Designing a nanobody against ribonuclease VapC

The site on ribonuclease VapC poses a problem of mixed chemistry. Greasy side chains lie among acidic, basic and other polar groups on a mostly helical surface, so a binder must cover the nonpolar parts without stranding polar atoms that give up their water.

Target sequence: MILADTSIWIDHFRVTNLAVVRAIRERTLVIHPYVIGELALGSLKSRDQTIARLSRFHHLPKVPHDDILKMIETLSLYGRGLGYVDVHLLASCIATANCKLLTRDRRLRETAEQLGIAV

Starting nanobody: DVQLVESGGGVVQPGGSLRLSCVASGYLFSIWAMGWYRQAPGKEREKVAHILNTGATGYADSAKGRFTISRDESKNTVYLQMNSLRPEDTAAYYCRADTFGGGKTYWGQGTLVTVSS

Folding the sequences together gives this model.
């Protein structure tokens, strides 16, 4: 399974991302509820249709806030330029067997590599 | 609840090796990380190494190059291979498990490692 972060989706909407297309064709693309939330805050073309299409992908489970705080401390994720949503994506991938994170953010990608969940 | 039982501690000369084992039982499917921590007399407990359910590992600077954490999922066991042991490695070594569900952390009873010249 492949989880694309918000940055990947934003770029895909502007210029087709081949990794996203491949994951769709292979039926390996999954989505996080918070990625939908972040995209919904932006200016979307055909807004209702776009949100409906994103919502049809398999959704990863959200990890509870207290577990996110524990993970930040246990793995020393603080002070790395990661956002709170970034840590949610990392946590949901770790909680899900055979899930990898696809991102354009260098800091998030480096962290995902260290956690064994980078594309 | 998760239960952790460590073994493999003992007395060894400087430069020697030991292998610690931690067997996990109970509610295992929610464990996302296992780790080894140590506490020397009069010191705070410190992280030595961790291993994630993804297989990814991490080490404290004091352990890098000398210690190796590994897991055997078929036995629900995590190992710490400790090589080139030094007197400053003398401590109680504790197994730790972190689970999904309320941010829970579990500790074993500890196993003593003494490195004496």
């Amino acid at each position: 399974m492949i989880l694309a972060d918000t940055s990947i989706w934003i770029d895909h909407f502007r210029v087709t991302n081949l990794a996203v297309v491949r994951a769709i064709r292979e039926r390996t693309l999954v989505i996080h509820p918070y990625v939908i939330g972040e995209l919904a805050l932006g200016s979307l073309k055909s807004r209702d249709q776009t949100i409906a299409r994103l919502s049809r992908f398999h959704h990863l489970p959200k990890v509870p806030h207290d577990d996110i705080l524990k993970m930040i401390e246990t793995l020393s994720l603080y002070g790395r330029g990661l956002g709170y949503v970034d840590v949610h994506l990392l946590a949901s991938c770790i909680a899900t067997a055979n899930c990898k994170l696809l991102t354009r953010d260098r800091r998030l990608r480096e962290t995902a590599e260290q956690l064994g969940i980078a594309v | 609840d998760v239960q952790l039982v460590e073994s493999g501690g003992g007395v060894v000369q400087p430069g020697g090796s030991l292998r610690l084992s931690c067997v996990a039982s109970g509610y295992l499917f929610s464990i996302w990380a296992m780790g080894w921590y140590r506490q020397a007399p009069g010191k705070e407990r410190e992280k030595v190494a961790h291993i994630l359910n993804t297989g990814a590992t991490g080490y404290a600077d004091s352990a890098k190059g000398r210690f190796t954490i590994s897991r055997d999922e078929s036995k629900n066991t995590v190992y710490l291979q400790m090589n080139s042991l030094r007197p400053e490695d003398t401590a109680a070594y504790y197994c730790r498990a972190d689970t999904f569900g309320g941010g829970k952390t579990y500790w074993g009873q500890g196993t003593l490692v003494t490195v004496s010249s």

All structures and outcomes here are computed, and none has been measured. Residues are numbered sequentially along each chain, not by an antibody scheme.

In the starting design, which is the first running best, the binder's CDR1 lays Trp32 against the target's Met71, Thr74 and Leu75. CDR2 meets the target around Ile94, Leu115 and Ile117, while CDR3 reaches the region of Asp67 and Lys70. Each design mutates the running best and is compared with it.

1. Do L52A in CDR2 and F100L in CDR3 together sacrifice predicted binding strength? Yes, a great deal, and neither is kept. In the running best, the binder's Leu52 rests against the target's Leu115, and its Phe100 spans the target's Val63, Asp67, Met71 and Ala95. The variant has no reliable modelled placement. Both mutations remove nonpolar surface, but this design cannot separate their effects.

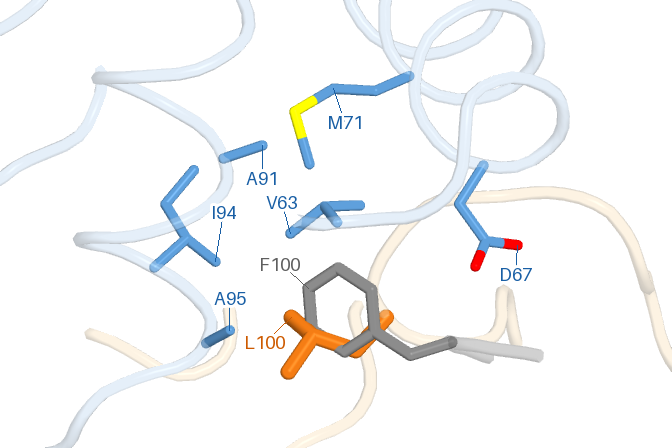
F100L is overlaid on the earlier pose near target Val63, Met71 and Ala95, with the old side chain gray, the new one orange and target residues blue. Throughout, dashed lines are the polar contacts of just the one model drawn; the text goes by what most predictions agree on, which may be fewer bonds.

2. Evaluate K104R in CDR3: is the predicted binder better, worse or equivalent? It is far worse, and the mutation is dropped. The binder's Lys104 only grazes the target's Asp67, and arginine keeps the positive charge, yet the complex can no longer be modelled with confidence. So faint a contact does not explain the loss.

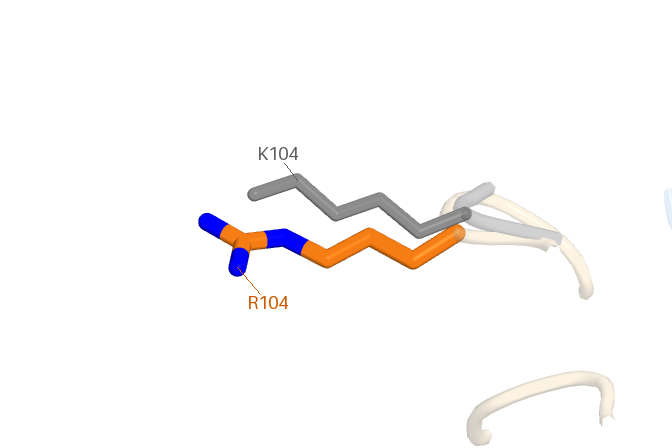
K104R is overlaid on the earlier pose, with no target residue near enough to draw.

3. After G101H in CDR3, how well is the nanobody expected to bind? Probably less well than before, so glycine stays. The backbone of the binder's Gly101 hydrogen-bonds to the target's Asp67, whereas His101 only brushes that residue. The binder's neighboring Phe100 also loses contact with Asp67. Histidine may unsettle this stretch of loop while offering nothing in return.

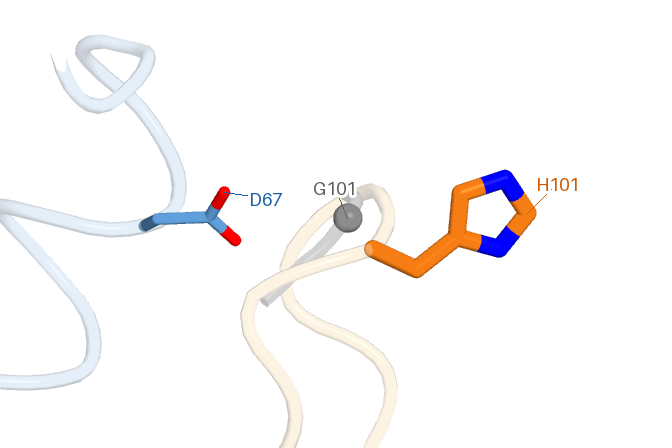
G101H is shown beside target Asp67.

4. Do T54M and A56L, both in CDR2, sacrifice predicted strength? Yes, heavily, and both are discarded. The binder's Thr54 hydrogen-bonds to the backbone of the target's Leu115 and leans on Ile117. Met54, which has no hydroxyl, gives up both contacts and lies against the target's Ile94. The binder's Leu56 meets Leu115 as Ala56 does, but its Leu52 loses that contact. The missing hydrogen bond or crowding by larger side chains could be responsible, and neither mutation can be singled out.

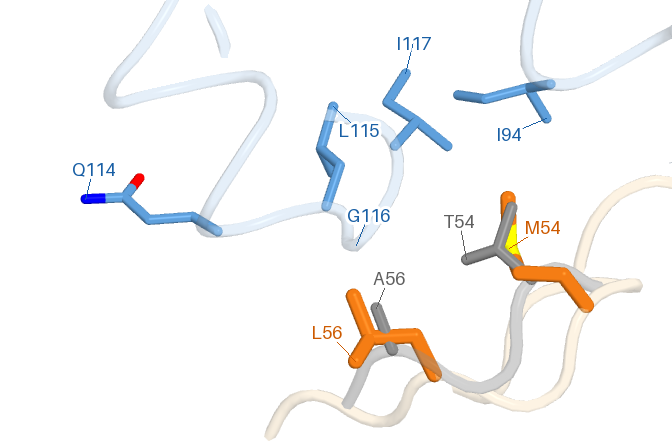
T54M and A56L are shown with target Ile94, Gln114, Leu115, Gly116 and Ile117.

5. Evaluate G101Y in CDR3: better, worse or equivalent in the model? It is about equivalent, and the running best stands. The binder's Tyr101 keeps the backbone hydrogen bond to the target's Asp67 and spreads over Pro61, Val63, Pro64 and Ala95. The binder's Phe100 also reaches the target's Ala91, and its Gly103 backbone bonds to Lys70. There is evidently room for a ring here, although the extra contact brings no clear predicted gain.

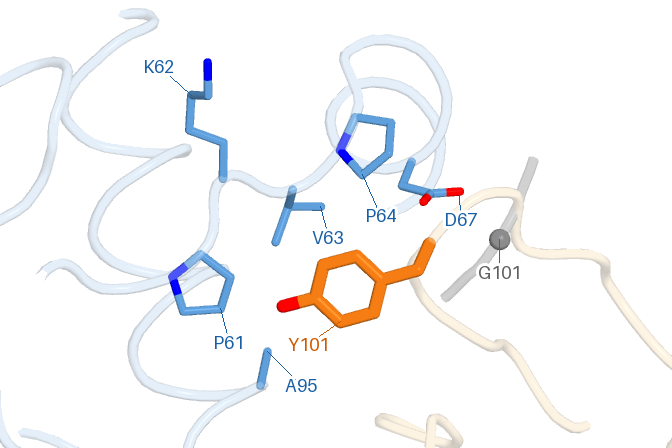
G101Y is shown with target Pro61, Lys62, Val63, Pro64, Asp67 and Ala95.

6. After L52P in CDR2, how well should the nanobody bind? Probably far less well, so the mutation is rejected. The binder's Leu52 normally covers the target's Leu115, and with proline no dependable pose emerges. Proline has a shorter reach, lacks a backbone NH and restricts the chain, so it may spoil both the nonpolar contact and the shape of the loop.

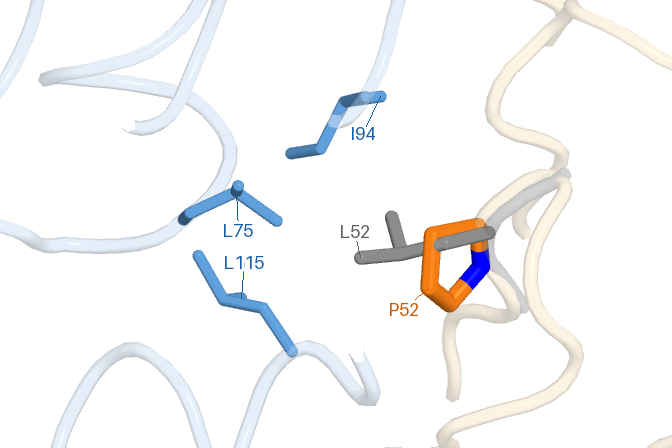
L52P is overlaid on the earlier pose near target Leu75, Ile94 and Leu115.

7. Do L52Y in CDR2 and G103S in CDR3 cost predicted strength? Yes, the loss is large, and neither carries forward. The binder's Leu52 touches the target's Leu115 and its Gly103 backbone bonds to Asp67, but the variant's position on the target is uncertain. Tyrosine may fit poorly in leucine's place, or serine may disfavor a turn that glycine allows. The pair cannot tell us which.

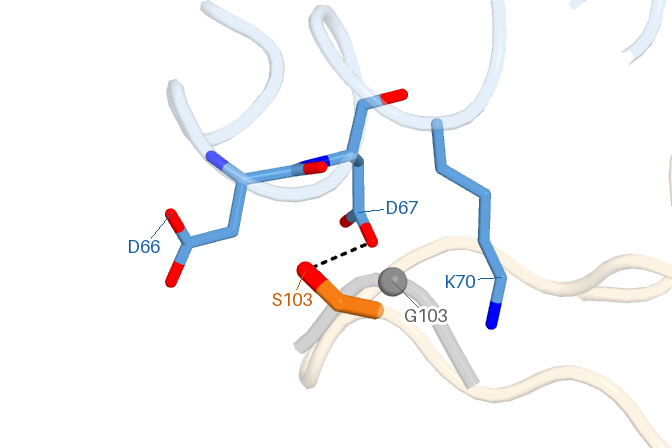
G103S is shown near target Asp66, Asp67 and Lys70.

8. Evaluate F100L alone in CDR3: is predicted binding better, worse or equivalent? It is roughly equivalent, and Phe100 stays. Of the target's Val63, Asp67, Met71 and Ala95, the binder's Leu100 retains only Ala95. Meanwhile the binder's Trp32 gains the target's Ile94 and its Leu52 gains Leu75, which may compensate. A smaller hydrophobic residue can therefore serve here, which points to L52A, alone or in combination, as the trouble in design 1.

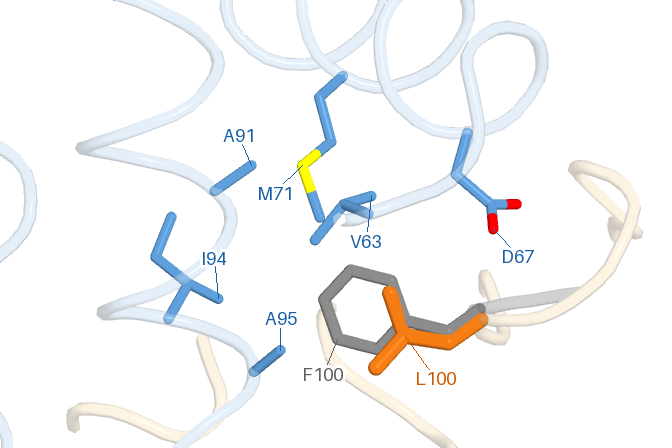
F100L is shown with target Val63, Asp67, Met71, Ala91, Ile94 and Ala95.

9. After F100Q and G103R in CDR3, how well is the nanobody predicted to bind? Far less well, and both are set aside. No trustworthy complex replaces the one in which the binder's Phe100 covers the target's Val63, Met71 and Ala95 and its Gly103 bonds to Asp67. Glutamine brings a polar amide to a greasy patch, and arginine adds bulk and charge to a glycine-rich loop. Either could do the damage.

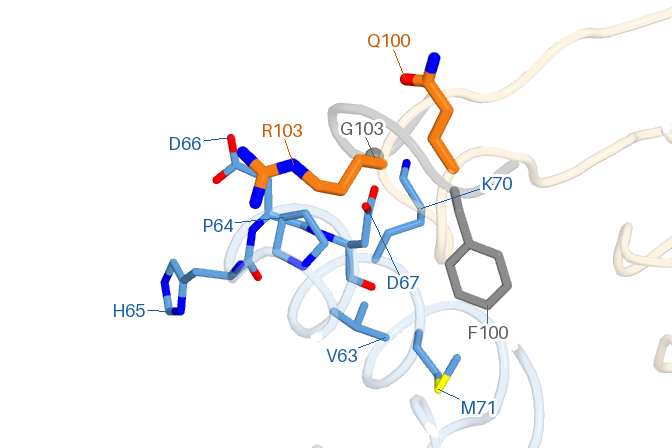
F100Q and G103R are overlaid on the earlier pose near target Val63, Asp66, Asp67, Lys70 and Met71.

10. Does F100S in CDR3 sacrifice predicted strength? Yes, severely, so it is not adopted. The model no longer settles on a convincing pose. Serine is small and polar, and presumably cannot cover the target's Val63, Met71 and Ala95 as the binder's Phe100 does. Together with the tolerated leucine, this suggests that the position needs a sizeable hydrophobic group.

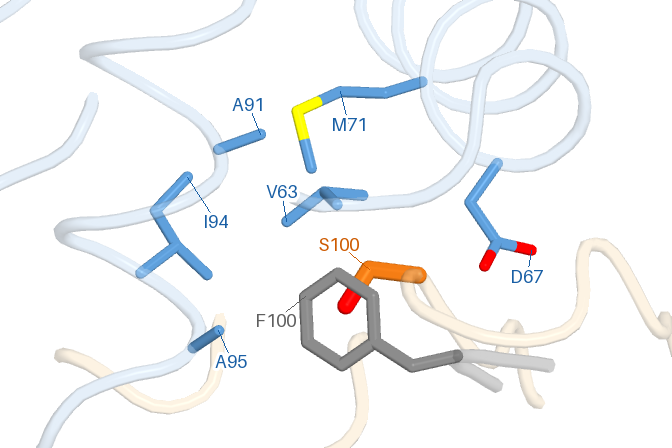
F100S is overlaid on the earlier pose near target Val63, Met71, Ile94 and Ala95.

11. Evaluate R96K in CDR3: a better, worse or equivalent binder by prediction? It is much worse, and arginine remains. The binder's Arg96 hydrogen-bonds to the target's Thr74, despite lying near the like charge of Lys70. Lys96 makes no lasting contact and the pose shifts, parting the binder's Phe100 from the target's Met71 and breaking the bond from its Gly102 to Asp67. Since the charge is unchanged, arginine's reach and hydrogen-bonding geometry are probably what matter.

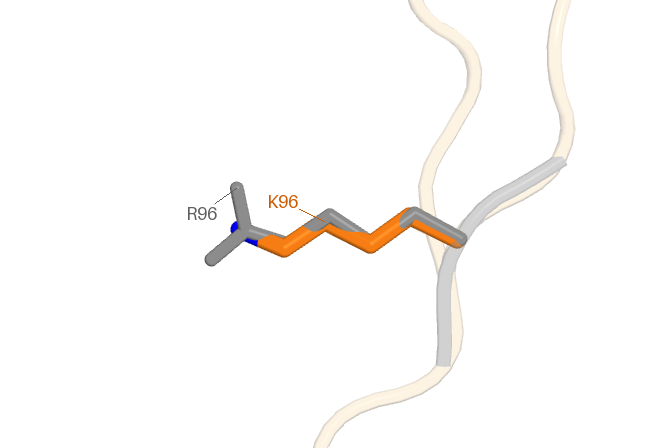
R96K is shown with the old binder overlaid on the new pose and no target residue near enough to draw.

12. After G101S in CDR3, how well should the nanobody bind? Probably about as well as before, and the running best is unchanged. The binder's Ser101 loses glycine's backbone bond to the target's Asp67 and merely skims it, while the binder's Gly103 gains a backbone bond to Lys70. The tolerated tyrosine variant gains that bond too, so it may be compensating here. Neither the lost Asp67 bond nor size alone accounts for histidine's poorer showing.

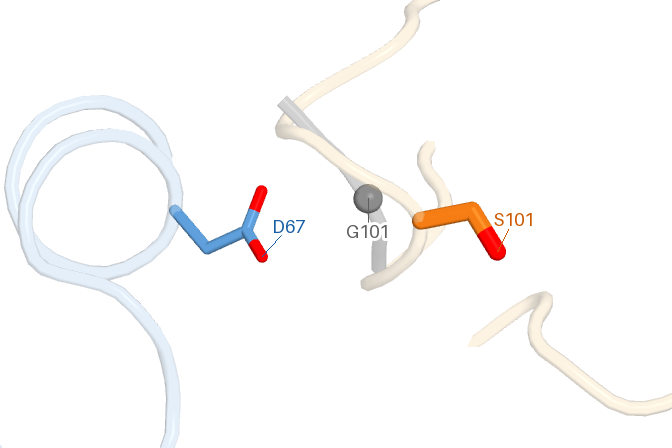
G101S is shown beside target Asp67.

13. Does G58L in CDR2 sacrifice predicted strength? No, predicted strength improves, and this design becomes the running best. The binder's Gly58 has no consistent contact, whereas Leu58 lightly touches the target's Leu75, Gln114 and Leu115. The binder's framework Lys47 adds hydrogen bonds to the target's Glu73 backbone and Ser76 and rests against Thr74, although the binder's His50 leaves Leu75. Leucine may help by filling the edge of the nonpolar patch and seating Lys47 better.

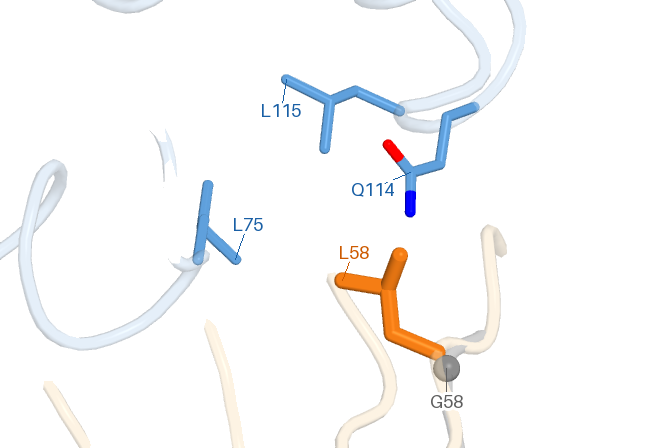
G58L is shown with target Leu75, Gln114 and Leu115.

14. Evaluate T105Y in CDR3: better, worse or equivalent as modelled? It is about equivalent, so threonine is retained. The binder's Thr105 hydrogen-bonds to the target's Lys70, and Tyr105 lies against that lysine instead. Elsewhere the binder's Asp98 bonds to the target's Thr74, its Gly103 bonds to Lys70, and its Arg96 is no longer close to Lys70. These changes seem to balance, consistent with lysine offering both a charged tip and a nonpolar stem.

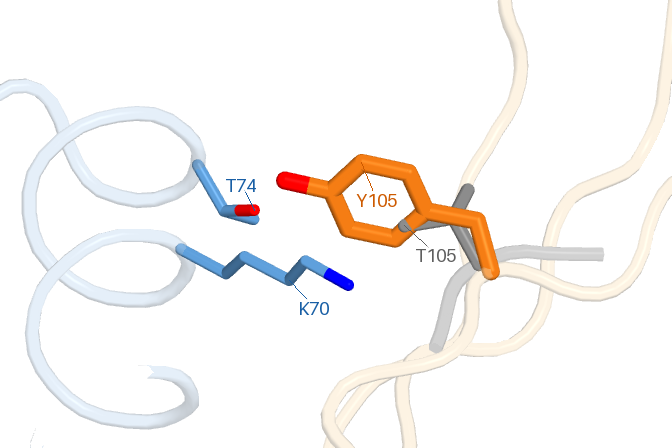
T105Y is shown with target Lys70 and Thr74.

15. After F100Y in CDR3, how well is the nanobody expected to bind? Probably less well, and the mutation is dropped. In the running best, the binder's Phe100 contacts the target's Val63, Asp67, Met71, Ile94 and Ala95, while Tyr100 keeps only Ala95. Leucine loses similar contacts with no clear penalty, so the likelier cause is the added hydroxyl, which may crowd this nonpolar patch or lack a partner there.

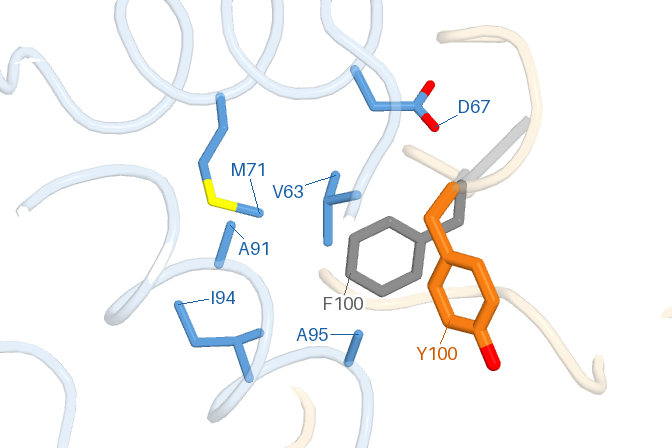
F100Y is shown with target Val63, Asp67, Met71, Ala91, Ile94 and Ala95.

16. Does L52R in CDR2 give up predicted strength? Yes, a large amount, and leucine stays. The binder's Leu52 sits against the target's Leu115, and the arginine variant cannot be placed with confidence. A charged group is probably costly on this greasy surface. Since the alanine, proline and tyrosine designs also fare badly, though two carry a second mutation, leucine's shape seems to matter as well.

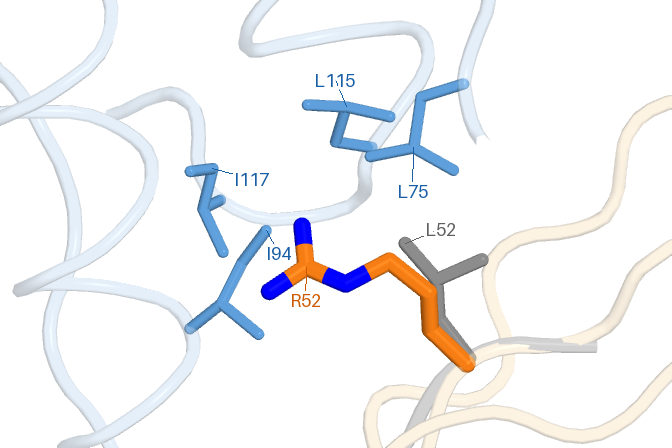
L52R is overlaid on the earlier pose near target Leu75, Ile94, Leu115 and Ile117.

17. Evaluate M34T in CDR1 with T99V in CDR3: is the predicted binder better, worse or equivalent? It is better, and both mutations join the running best. Binder position 34 makes no regular target contact before or after, and Val99 grazes the target's Asp67 just as Thr99 does. The binder's Asp98 now touches and hydrogen-bonds to the target's Thr74, its Thr105 trades a hydrogen bond for packing against Lys70, and its Arg96 is no longer near Lys70. Similar shifts bring no gain in design 14, so contacts do not fully explain this result. The effect may come through loop shape, and neither mutation can take the credit alone.

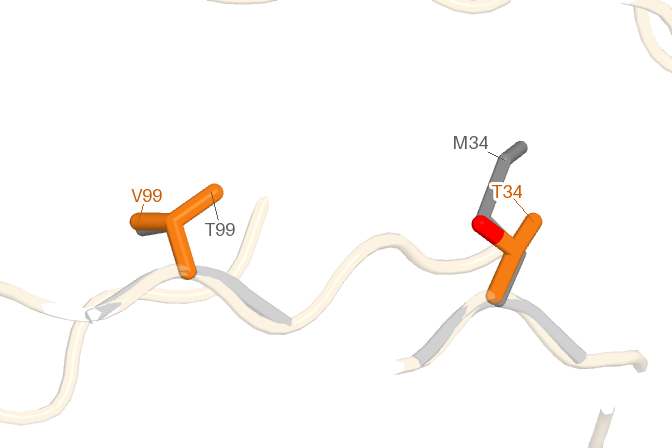
T99V and M34T are shown, with no target residue near enough to draw.

The best design overall is design 17, carrying M34T, G58L and T99V. Its modelled interface is confident, and it is predicted to bind far better than the starting nanobody.

Final sequence: DVQLVESGGGVVQPGGSLRLSCVASGYLFSIWATGWYRQAPGKEREKVAHILNTGATLYADSAKGRFTISRDESKNTVYLQMNSLRPEDTAAYYCRADVFGGGKTYWGQGTLVTVSS

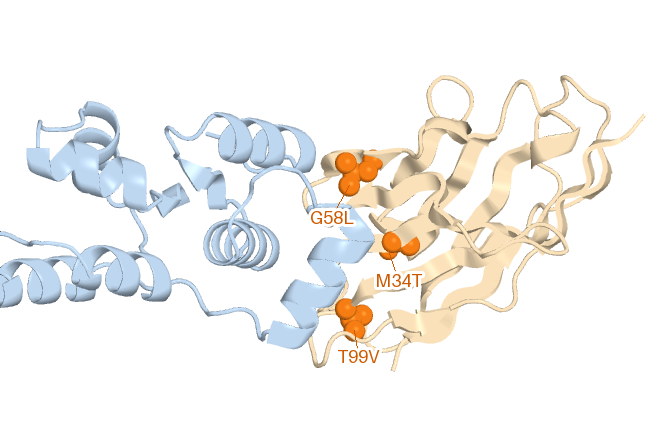
The final complex shows the target in pale blue, the binder in pale orange and the side chains that differ from the start as orange spheres.

For this target, the predictions favor well-fitted hydrophobic side chains bordered by hydrogen bonds. The binder's Leu52 covers the target's Leu75 and Leu115, with Leu58 a helpful addition nearby. Binder position 100 needs a substantial nonpolar group, phenylalanine or leucine, for the patch around the target's Val63, Met71, Ile94 and Ala95. The binder's Trp32, never mutated here, covers the target's Lys70, Met71, Thr74 and Leu75.

Around this core, the favored design holds the target's Thr74 with the binder's Arg96, Asp98 and Lys47. The binder's Asn53 and Thr54 bond to the target backbone at Ile94 and Leu115, and the backbone of its glycines 101 to 103 meets the target's Asp67. Binder position 101 also accepts serine or tyrosine, and 105 accepts tyrosine, without predicted gain. Thr34 and Val99 are favored as a pair, despite little direct contact.

The predictions argue against replacing the binder's Leu52, putting polar groups at 100 or histidine at 101, and enlarging 54 and 56 together. Replacing Gly103 is suspect, though it is tested only alongside other mutations. Even exchanging lysine and arginine is costly in the models at binder positions 96 and 104, so keeping the charge is not enough.